Biochemist: The target is a DUF3006 domain-containing protein from Clostridium, possibly just one domain of it: MKEMFYIVDRIEGNNAILEDKEGNIINVEITNIRGNLKEGSVLYKKDSLYFIDEEATRIRSEEINNLLKGLWED

The starting binder is an antibody Fv: VH: EVQLVQSGAEVKKPGSSVKVSCKASGGTSSNYAISWVRQAPGQGLEWMGAILPVFGIANYAQKFQGRVTITADESTSTAYMELSSLRSEDTAVYYCARAHRGQRNFGYWGQGTLVTVSS VL: NFMLTQPHSVSESPGKTVTISCTRSSGTIDSRQIQWYQQRPGSAPTTVIYEGNKRPSGVPDRFSGSIDSSSNSASLTISGLKTEDEADYYCQSYSVYPVLIVFGGGTKLTVL

Folding the sequences together gives this model.
């Protein structure tokens, strides 16, 4: 069962800027994230670490991540 | 350098549909989403949805879900917005817009297309 | 979904300073997610501030942006006000969960 998901809005230096389902912004150091981090990645939190859910990221990415990338791509 | 050129003004009857086009030129990447934003007379800007042309993936604001269809033809660099079951409150200027490279903002806007819904 | 609330109108004399607020109804206002657009009558909007406080090329430095986390709001400040600044101003933000673009209701700036 999946706990709580976060979406990576952007990466700034050594930090990933996350959004939760209520629109709250959470700033997380990349060293506390495990997996292949990119904009639009879907994360879940376990204890003090964040883990990329590759399957959830893939499911989301066809429709949502690609749109988000296109909005801000550079 | 990037230009977004929209189709001309339209007068429509209630209950009909309208399809507005937005042709992009002077740009380089097809990976930019095209957003549609409308503005009723004397009113504010309202985002309707967007499409990423390279994948044909669209997303819609909830208010317009079910009445709006946004499509793209990558071969002609043209996006389309079709709004169905038109009502008088759909009278507005419809804009297409796109991000500026390297900036999280709508840096390029079409000239706008006035759609008038009247009996 | 969230809303961005702006004052309906503001006015001030040339040479003075105005501030236009933009309050987010739910979730966190984030500086890098806030844009400001200027729209003159009969024209498409143009960007005056992006990512909270950055100016596009050609926008004078008398336009500035800021965030107040305690009130969950952003502000556009125009100093040295000129008659050509008379326009409608919109704040805009977005979310990624879900992907959504939101504009504020707009503020009519009158320069007396």
């Amino acid at each position: 069962m999946k706990e709580m998901f976060y979406i990576v809005d952007r990466i700034e230096g050594n930090n990933a800027i996350l959004e939760d389902k209520e629109g709250n912004i959470i700033n997380v150091e990349i060293t506390n994230i495990r997996g292949n981090l990119k904009e639009g990645s879907v994360l879940y939190k376990k204890d003090s670490l964040y883990f990329i859910d590759e399957e959830a990221t893939r499911i989301r990415s066809e429709e949502i991540n690609n749109l988000l990338k296109g909005l801000w791509e550079d | 350098e990037v230009q977004l050129v929209q189709s001309g003004a339209e007068v429509k009857k209630p209950g009909s549909s309208v399809k507005v086009s937005c042709k992009a030129s002077g740009g380089t990447s097809s990976n930019y989403a095209i957003s549609w934003v409308r503005q009723a007379p004397g009113q504010g800007l309202e985002w309707m949805g967007a499409i990423l042309p390279v994948f044909g993936i669209a997303n819609y604001a909830q208010k317009f879900q079910g009445r709006v269809t946004i499509t793209a033809d990558e071969s002609t660099s043209t996006a389309y917005m079709e709004l169905s079951s038109l009502r008088s409150e759909d009278t507005a200027v419809y804009y297409c817009a796109r991000a500026h490279r390297g900036q999280r903002n709508f840096g390029y806007w079409g000239q706008g297309t006035l759609v008038t819904v009247s009996s | 979904n969230f809303m961005l609330t702006q004052p309906h109108s503001v006015s001030e004399s040339p040479g003075k300073t105005v501030t236009i607020s933009c309050t987010r109804s739910s979730g966190t206002i984030d500086s890098r997610q806030i844009q400001w657009y200027q729209q003159r009558p009969g024209s498409a909007p143009t960007t005056v501030i992006y990512e909270g406080n950055k100016r596009p090329s050609g926008v004078p430095d008398r336009f500035s942006g800021s965030i107040d986390s305690s009130s969950n709001s952003a502000s556009l400040t125009i100093s040295g006000l000129k008659t050509e600044d008379e326009a409608d101003y919109y704040c805009q933000s977005y979310s990624v969960y879900p992907v959504l673009i939101v504009f504020g209701g707009g503020t009519k700036l009158t320069v007396l």

How does it sit?

Structural biologist: The structures, like every gain, loss or unchanged result, are computational estimates rather than measurements. Numbering runs sequentially along each chain.

VL lies against the target's strands. In CDR-L1, VL D30 and R32 form salt bridges with target R10 and E12, while in CDR-L3, VL V96 and Y97 cover target I7 and E19. CDR-H2 of VH rests on the helix bearing target N66 and L67. VH R104 spans both regions, pairing with target D9 and E39 and leaning on W72.

Biochemist: VL I101, in CDR-L3, also rests against target W72. How is binding affected by VL I101->P?

Structural biologist: Very negatively, in the prediction. No reliable pose emerges. Proline restricts the backbone and offers less hydrophobic surface, so it may distort the loop and leave the tryptophan less covered.

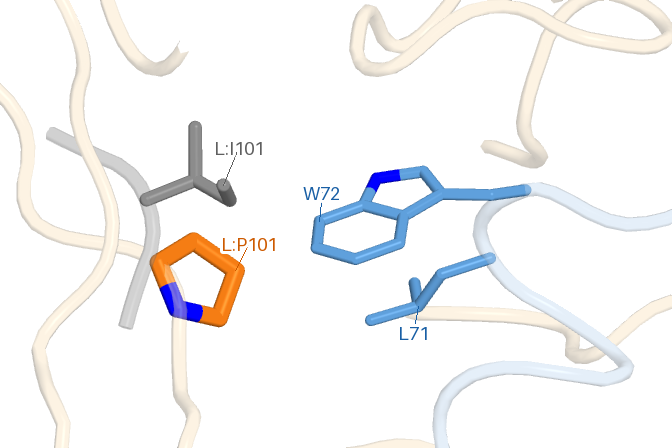
VL I101->P near target L71 and W72, with the old side chain gray, the new one orange and target residues blue. Dashes in these pictures mark polar contacts in a single prediction; only those that persist from model to model count as bonds in the text.

Biochemist: VH A50, in CDR-H2, grazes target L67. Should VH A50->D bind worse than the starting design?

Structural biologist: Yes, it is predicted to be far worse, with no dependable placement on the target. A charge beside a leucine probably loses water without gaining a partner.

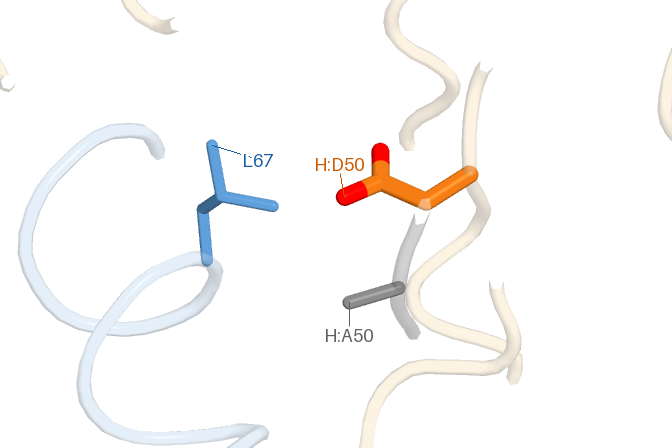
VH A50->D beside target L67.

Biochemist: VH R101, in CDR-H3, lies against target D74. Is binding preserved, improved or reduced following VH R101->P?

Structural biologist: Predicted binding is reduced. The pose is too uncertain to read, but removing a positive charge near an aspartate and stiffening the loop could both contribute.

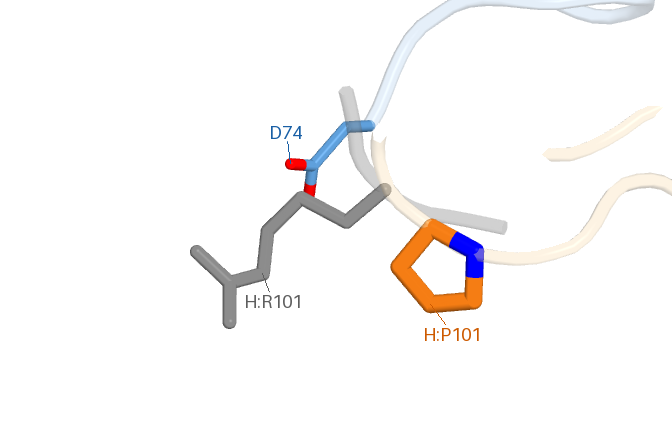
VH R101->P beside target D74.

Biochemist: VH Y32, in CDR-H1, touches target E73 and hydrogen-bonds to its backbone. How does VH Y32->N affect binding?

Structural biologist: It doesn't, really, as modelled. Asparagine bonds to the target backbone at G70 and E73, perhaps offsetting the lost ring packing. The starting design stays.

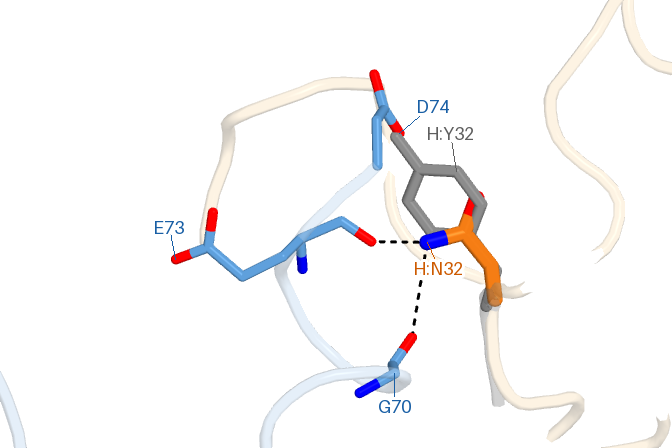
VH Y32->N with target G70, E73 and D74.

Biochemist: VH F55, in CDR-H2, sits against target N66. Should VH F55->Y bind worse than the starting design?

Structural biologist: No, it is expected to bind better, and becomes the best design so far. Tyrosine keeps that contact, while target G70 now packs against VH L52 instead of VH A33. A more polar ring may suit the neighboring asparagine, though no new hydrogen bond explains the gain.

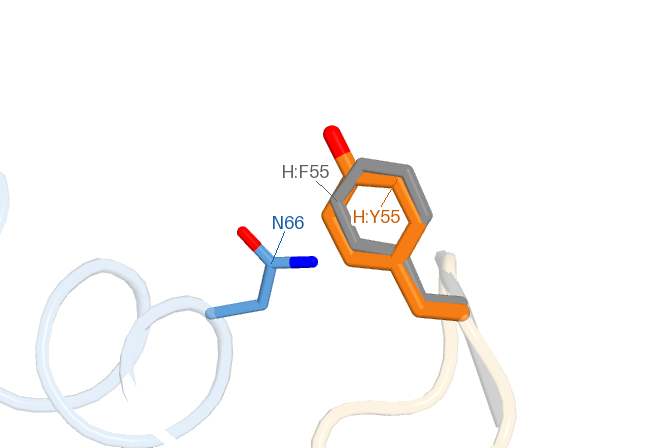
VH F55->Y beside target N66.

Biochemist: With that carried forward, VL Y97 contacts target F5, I7, E19, D20 and K21, and its backbone bonds to E19. Does VL Y97->M preserve, improve or reduce binding?

Structural biologist: It reduces computed binding. Methionine keeps the backbone bond and reaches target Y6, but stops packing against E19. The broad ring may fit better in this setting.

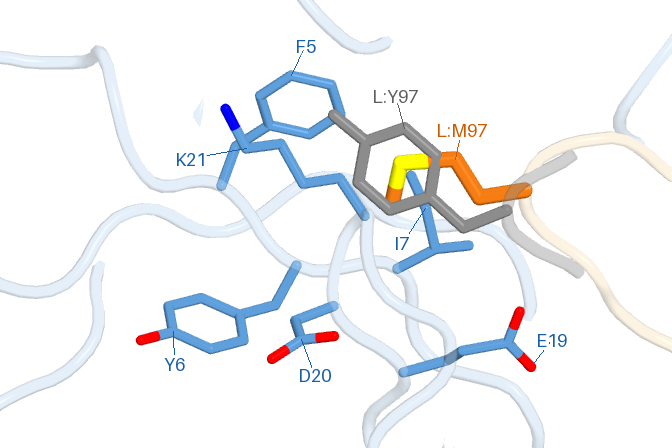
VL Y97->M among target F5, Y6, I7, E19, D20 and K21.

Biochemist: VL S95, in the same loop, only brushes target E19. How is binding affected by VL S95->M?

Structural biologist: Negatively, by the prediction. Methionine merely skims target E19 and G23, so it seems to bring hydrophobic bulk to a polar spot for little return.

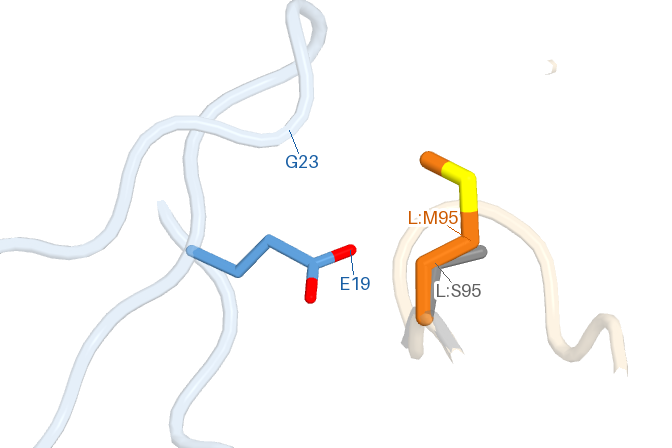
VL S95->M with target E19 and G23.

Biochemist: VL G27, in CDR-L1, lightly touches target E22, G23 and N24. Should VL G27->V bind worse than the best design so far?

Structural biologist: Yes, much worse is the prediction, and no trustworthy pose results. Valine may crowd this target loop or disfavor a backbone shape that glycine allows, disturbing the hydrogen bonds of neighboring VL T28.

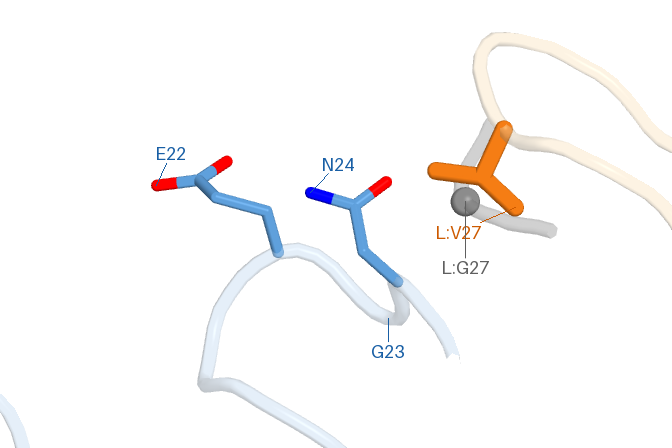
VL G27->V laid onto the earlier design's pose, with target E22, G23 and N24.

Biochemist: VH G102, in CDR-H3, just reaches target E73 and D74. Is binding preserved, improved or reduced following VH G102->L?

Structural biologist: Reduced, as computed. Leucine finds no lasting contact with the target, so the loop probably gives up glycine's flexibility without gaining packing.

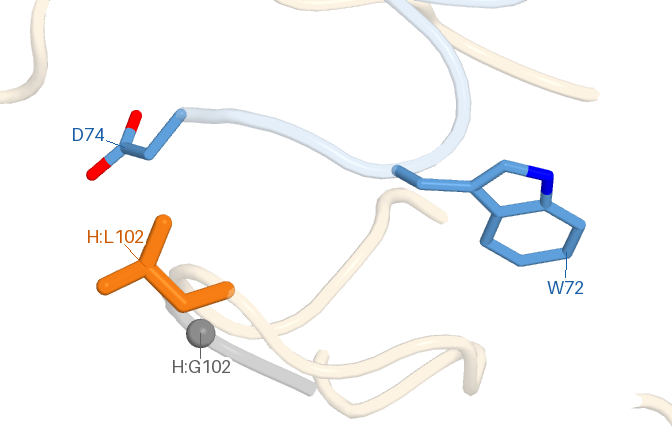
VH G102->L near target W72 and D74.

Biochemist: VL Q33, in CDR-L1, hydrogen-bonds to target D9. What does VL Q33->Y do to binding?

Structural biologist: Predicted binding falls sharply, and the arrangement of the complex is uncertain. A rigid aromatic ring may be unable to fit where the flexible glutamine reaches the aspartate.

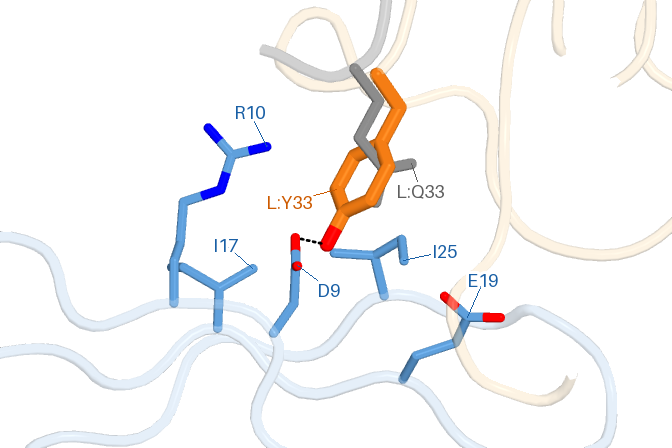
VL Q33->Y with target D9, R10, I17, E19 and I25.

Biochemist: VL P98, in CDR-L3, has no consistent contact with the target. Should VL P98->K bind worse than the best design so far?

Structural biologist: No, it is predicted to bind better, so it is kept alongside VH F55->Y. Lysine only grazes target E19 and K21, but hydrogen bonds appear elsewhere: VL S95 to target E19, the VL Y97 backbone to target R60, and VH R104 to the backbone of target D9. Removing proline may let the loop settle, and a positive charge may suit this acidic area.

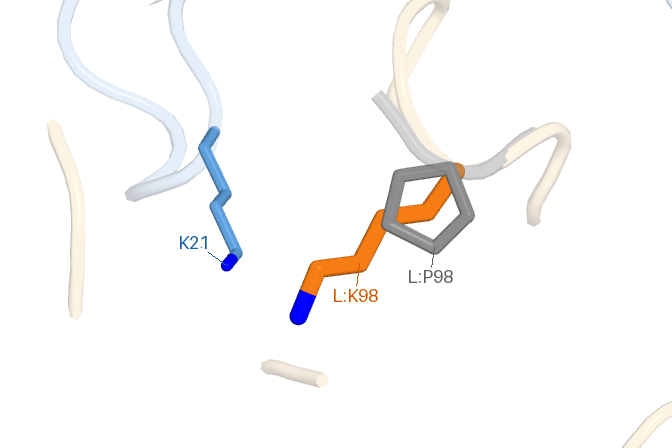
VL P98->K beside target K21.

Biochemist: VH R104 now holds target D9, E39 and W72. VL Y97 contacts target I7, E19, D20, K21 and R60, and VL I101 touches target W72. Is binding preserved, improved or reduced following VH R104->G/VL Y97->M/VL I101->V?

Structural biologist: Greatly reduced, in the prediction. VH G104 makes no stable contact, VL M97 adds target F5 and Y6, and VL V101 meets target L71. The pose shifts, and VH loses packing along the target helix. The missing salt bridges are a plausible cause, but this design cannot separate the mutations.

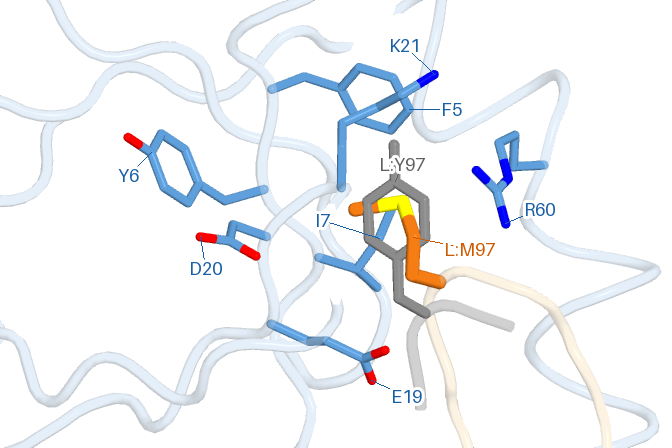
VL Y97->M with target F5, Y6, I7, E19, D20, K21 and R60.

Biochemist: With VH R104 again pairing with target D9 and E39 and touching W72, how is binding affected by VH R104->H alone?

Structural biologist: Negatively, as modelled. Histidine stays against target W72 but loses the salt bridges, and VL Y94 also lets go of target D9. Arginine's reach and charge appear to matter, and neither glycine nor a mostly neutral histidine supplies them.

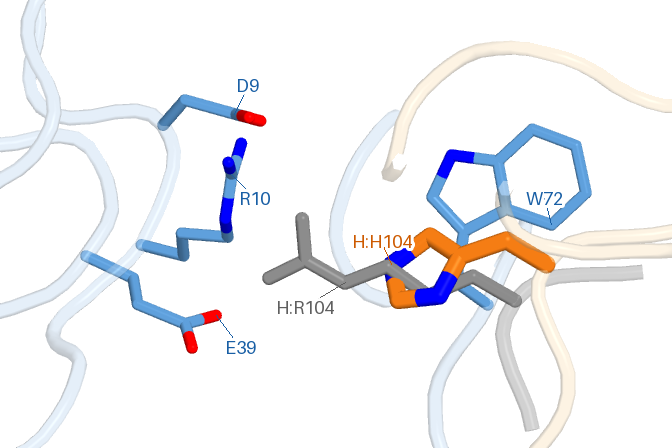
VH R104->H with target D9, R10, E39 and W72.

Biochemist: VH L52, in CDR-H2, rests on target N66 and L67. Should VH L52->Y bind worse than the best design so far?

Structural biologist: No, it is expected to bind about the same, and leucine stays. Tyrosine touches target N66 and G70, apparently trading one patch of the helical region for another.

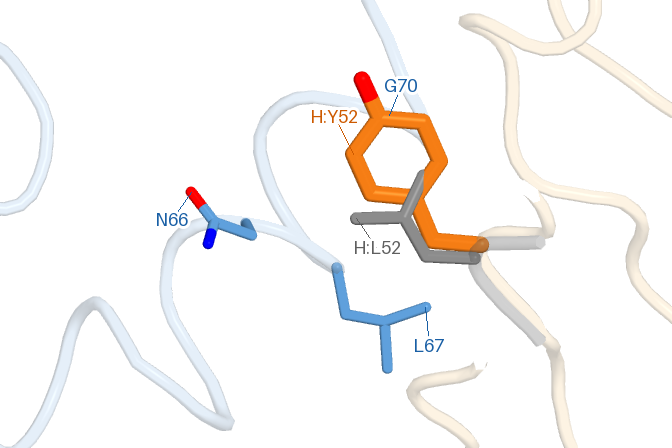
VH L52->Y with target N66, L67 and G70.

Biochemist: VH I57, in CDR-H2, now skims target E62, E63, N66 and L67. VL Q33 bonds to and lies against target D9, while VL Y97 contacts target I7, E19, D20, K21 and R60. Does VH I57->A/VL Q33->R/VL Y97->M preserve, improve or reduce binding?

Structural biologist: It improves predicted binding, and all three mutations are carried forward. VL R33 forms a salt bridge with target E19, bonds to the G23 backbone and lies against D9 and I25. VL M97 adds target F5 and Y6. The backbones of VH A57 and L52 bond to target N66, which VH Y55 no longer packs against.

A flexible, positive arginine plausibly suits the acidic site at VL 33 better than tyrosine, and alanine may let CDR-H2 approach the helix differently. Still, no mutation can take the credit alone, and VL Y97->M by itself is unfavorable in an earlier design.

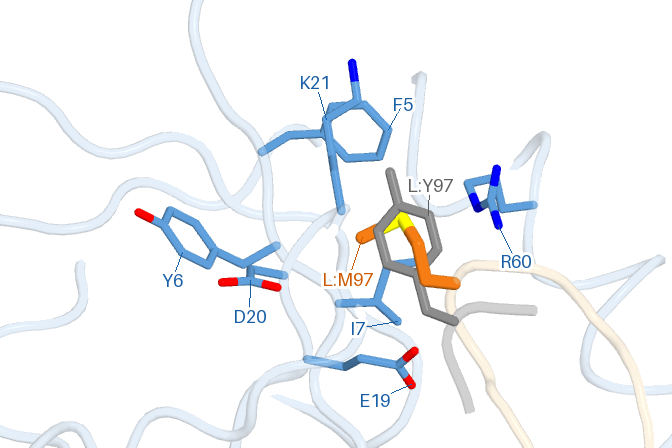
VL Y97->M amid target F5, Y6, I7, E19, D20, K21 and R60.

Biochemist: Besides that backbone bond, VH L52 now lies against target N65, N66 and K69. How is binding affected by VH L52->N?

Structural biologist: Hardly at all, by the prediction, so leucine is retained. Asparagine still touches target N66 and K69 and bonds to the N65 backbone, while VH N59 loses its bond to target N66. As with tyrosine here, gains and losses seem to cancel.

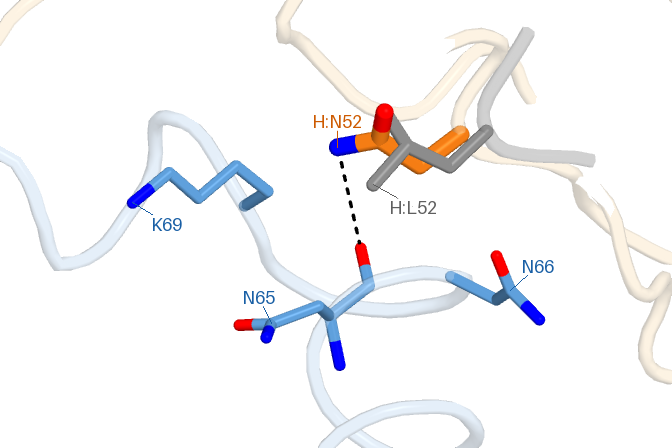
VH L52->N with target N65, N66 and K69.

Biochemist: Which design is best overall?

Structural biologist: The one carrying VH F55->Y/VH I57->A/VL Q33->R/VL Y97->M/VL P98->K. It is predicted to bind far better than the start, with a confidently modelled interface. Its sequence is: VH: EVQLVQSGAEVKKPGSSVKVSCKASGGTSSNYAISWVRQAPGQGLEWMGAILPVYGAANYAQKFQGRVTITADESTSTAYMELSSLRSEDTAVYYCARAHRGQRNFGYWGQGTLVTVSS VL: NFMLTQPHSVSESPGKTVTISCTRSSGTIDSRRIQWYQQRPGSAPTTVIYEGNKRPSGVPDRFSGSIDSSSNSASLTISGLKTEDEADYYCQSYSVMKVLIVFGGGTKLTVL

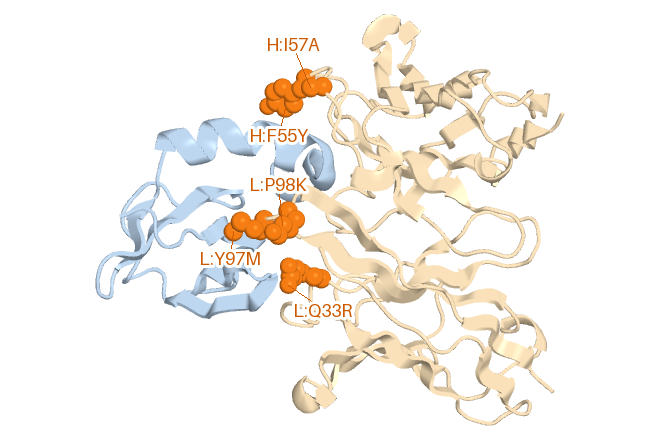
The whole final complex, with the target pale blue, the binder pale orange and side chains that differ from the start as orange spheres.

Biochemist: So what does this target want from a binder?

Structural biologist: The predictions favor long, positive side chains facing its acidic residues: VH R104 at target D9 and E39 and, with support only from a combined change, VL R33 at target E19. Around them, VL T28, D30, R32, Y94 and S95 supply polar contacts, while hydrophobic VL V96 and M97 cover target I7, and VL V99 and I101 meet target L67. Methionine at VL 97 appears in a favored design only in combination.

They also favor lysine over proline at VL 98 and, where compared, tyrosine over phenylalanine at VH 55. CDR-H2 holds target N66 through hydrogen bonds, with a small residue accepted at VH 57 and varied side chains tolerated at VH 52.

They disfavor proline at VH 101 or VL 101, aspartate at VH 50, tyrosine at VL 33, and hydrophobic bulk in place of VL G27, VL S95 or VH G102. Even small residues that scarcely meet the target can be costly to replace.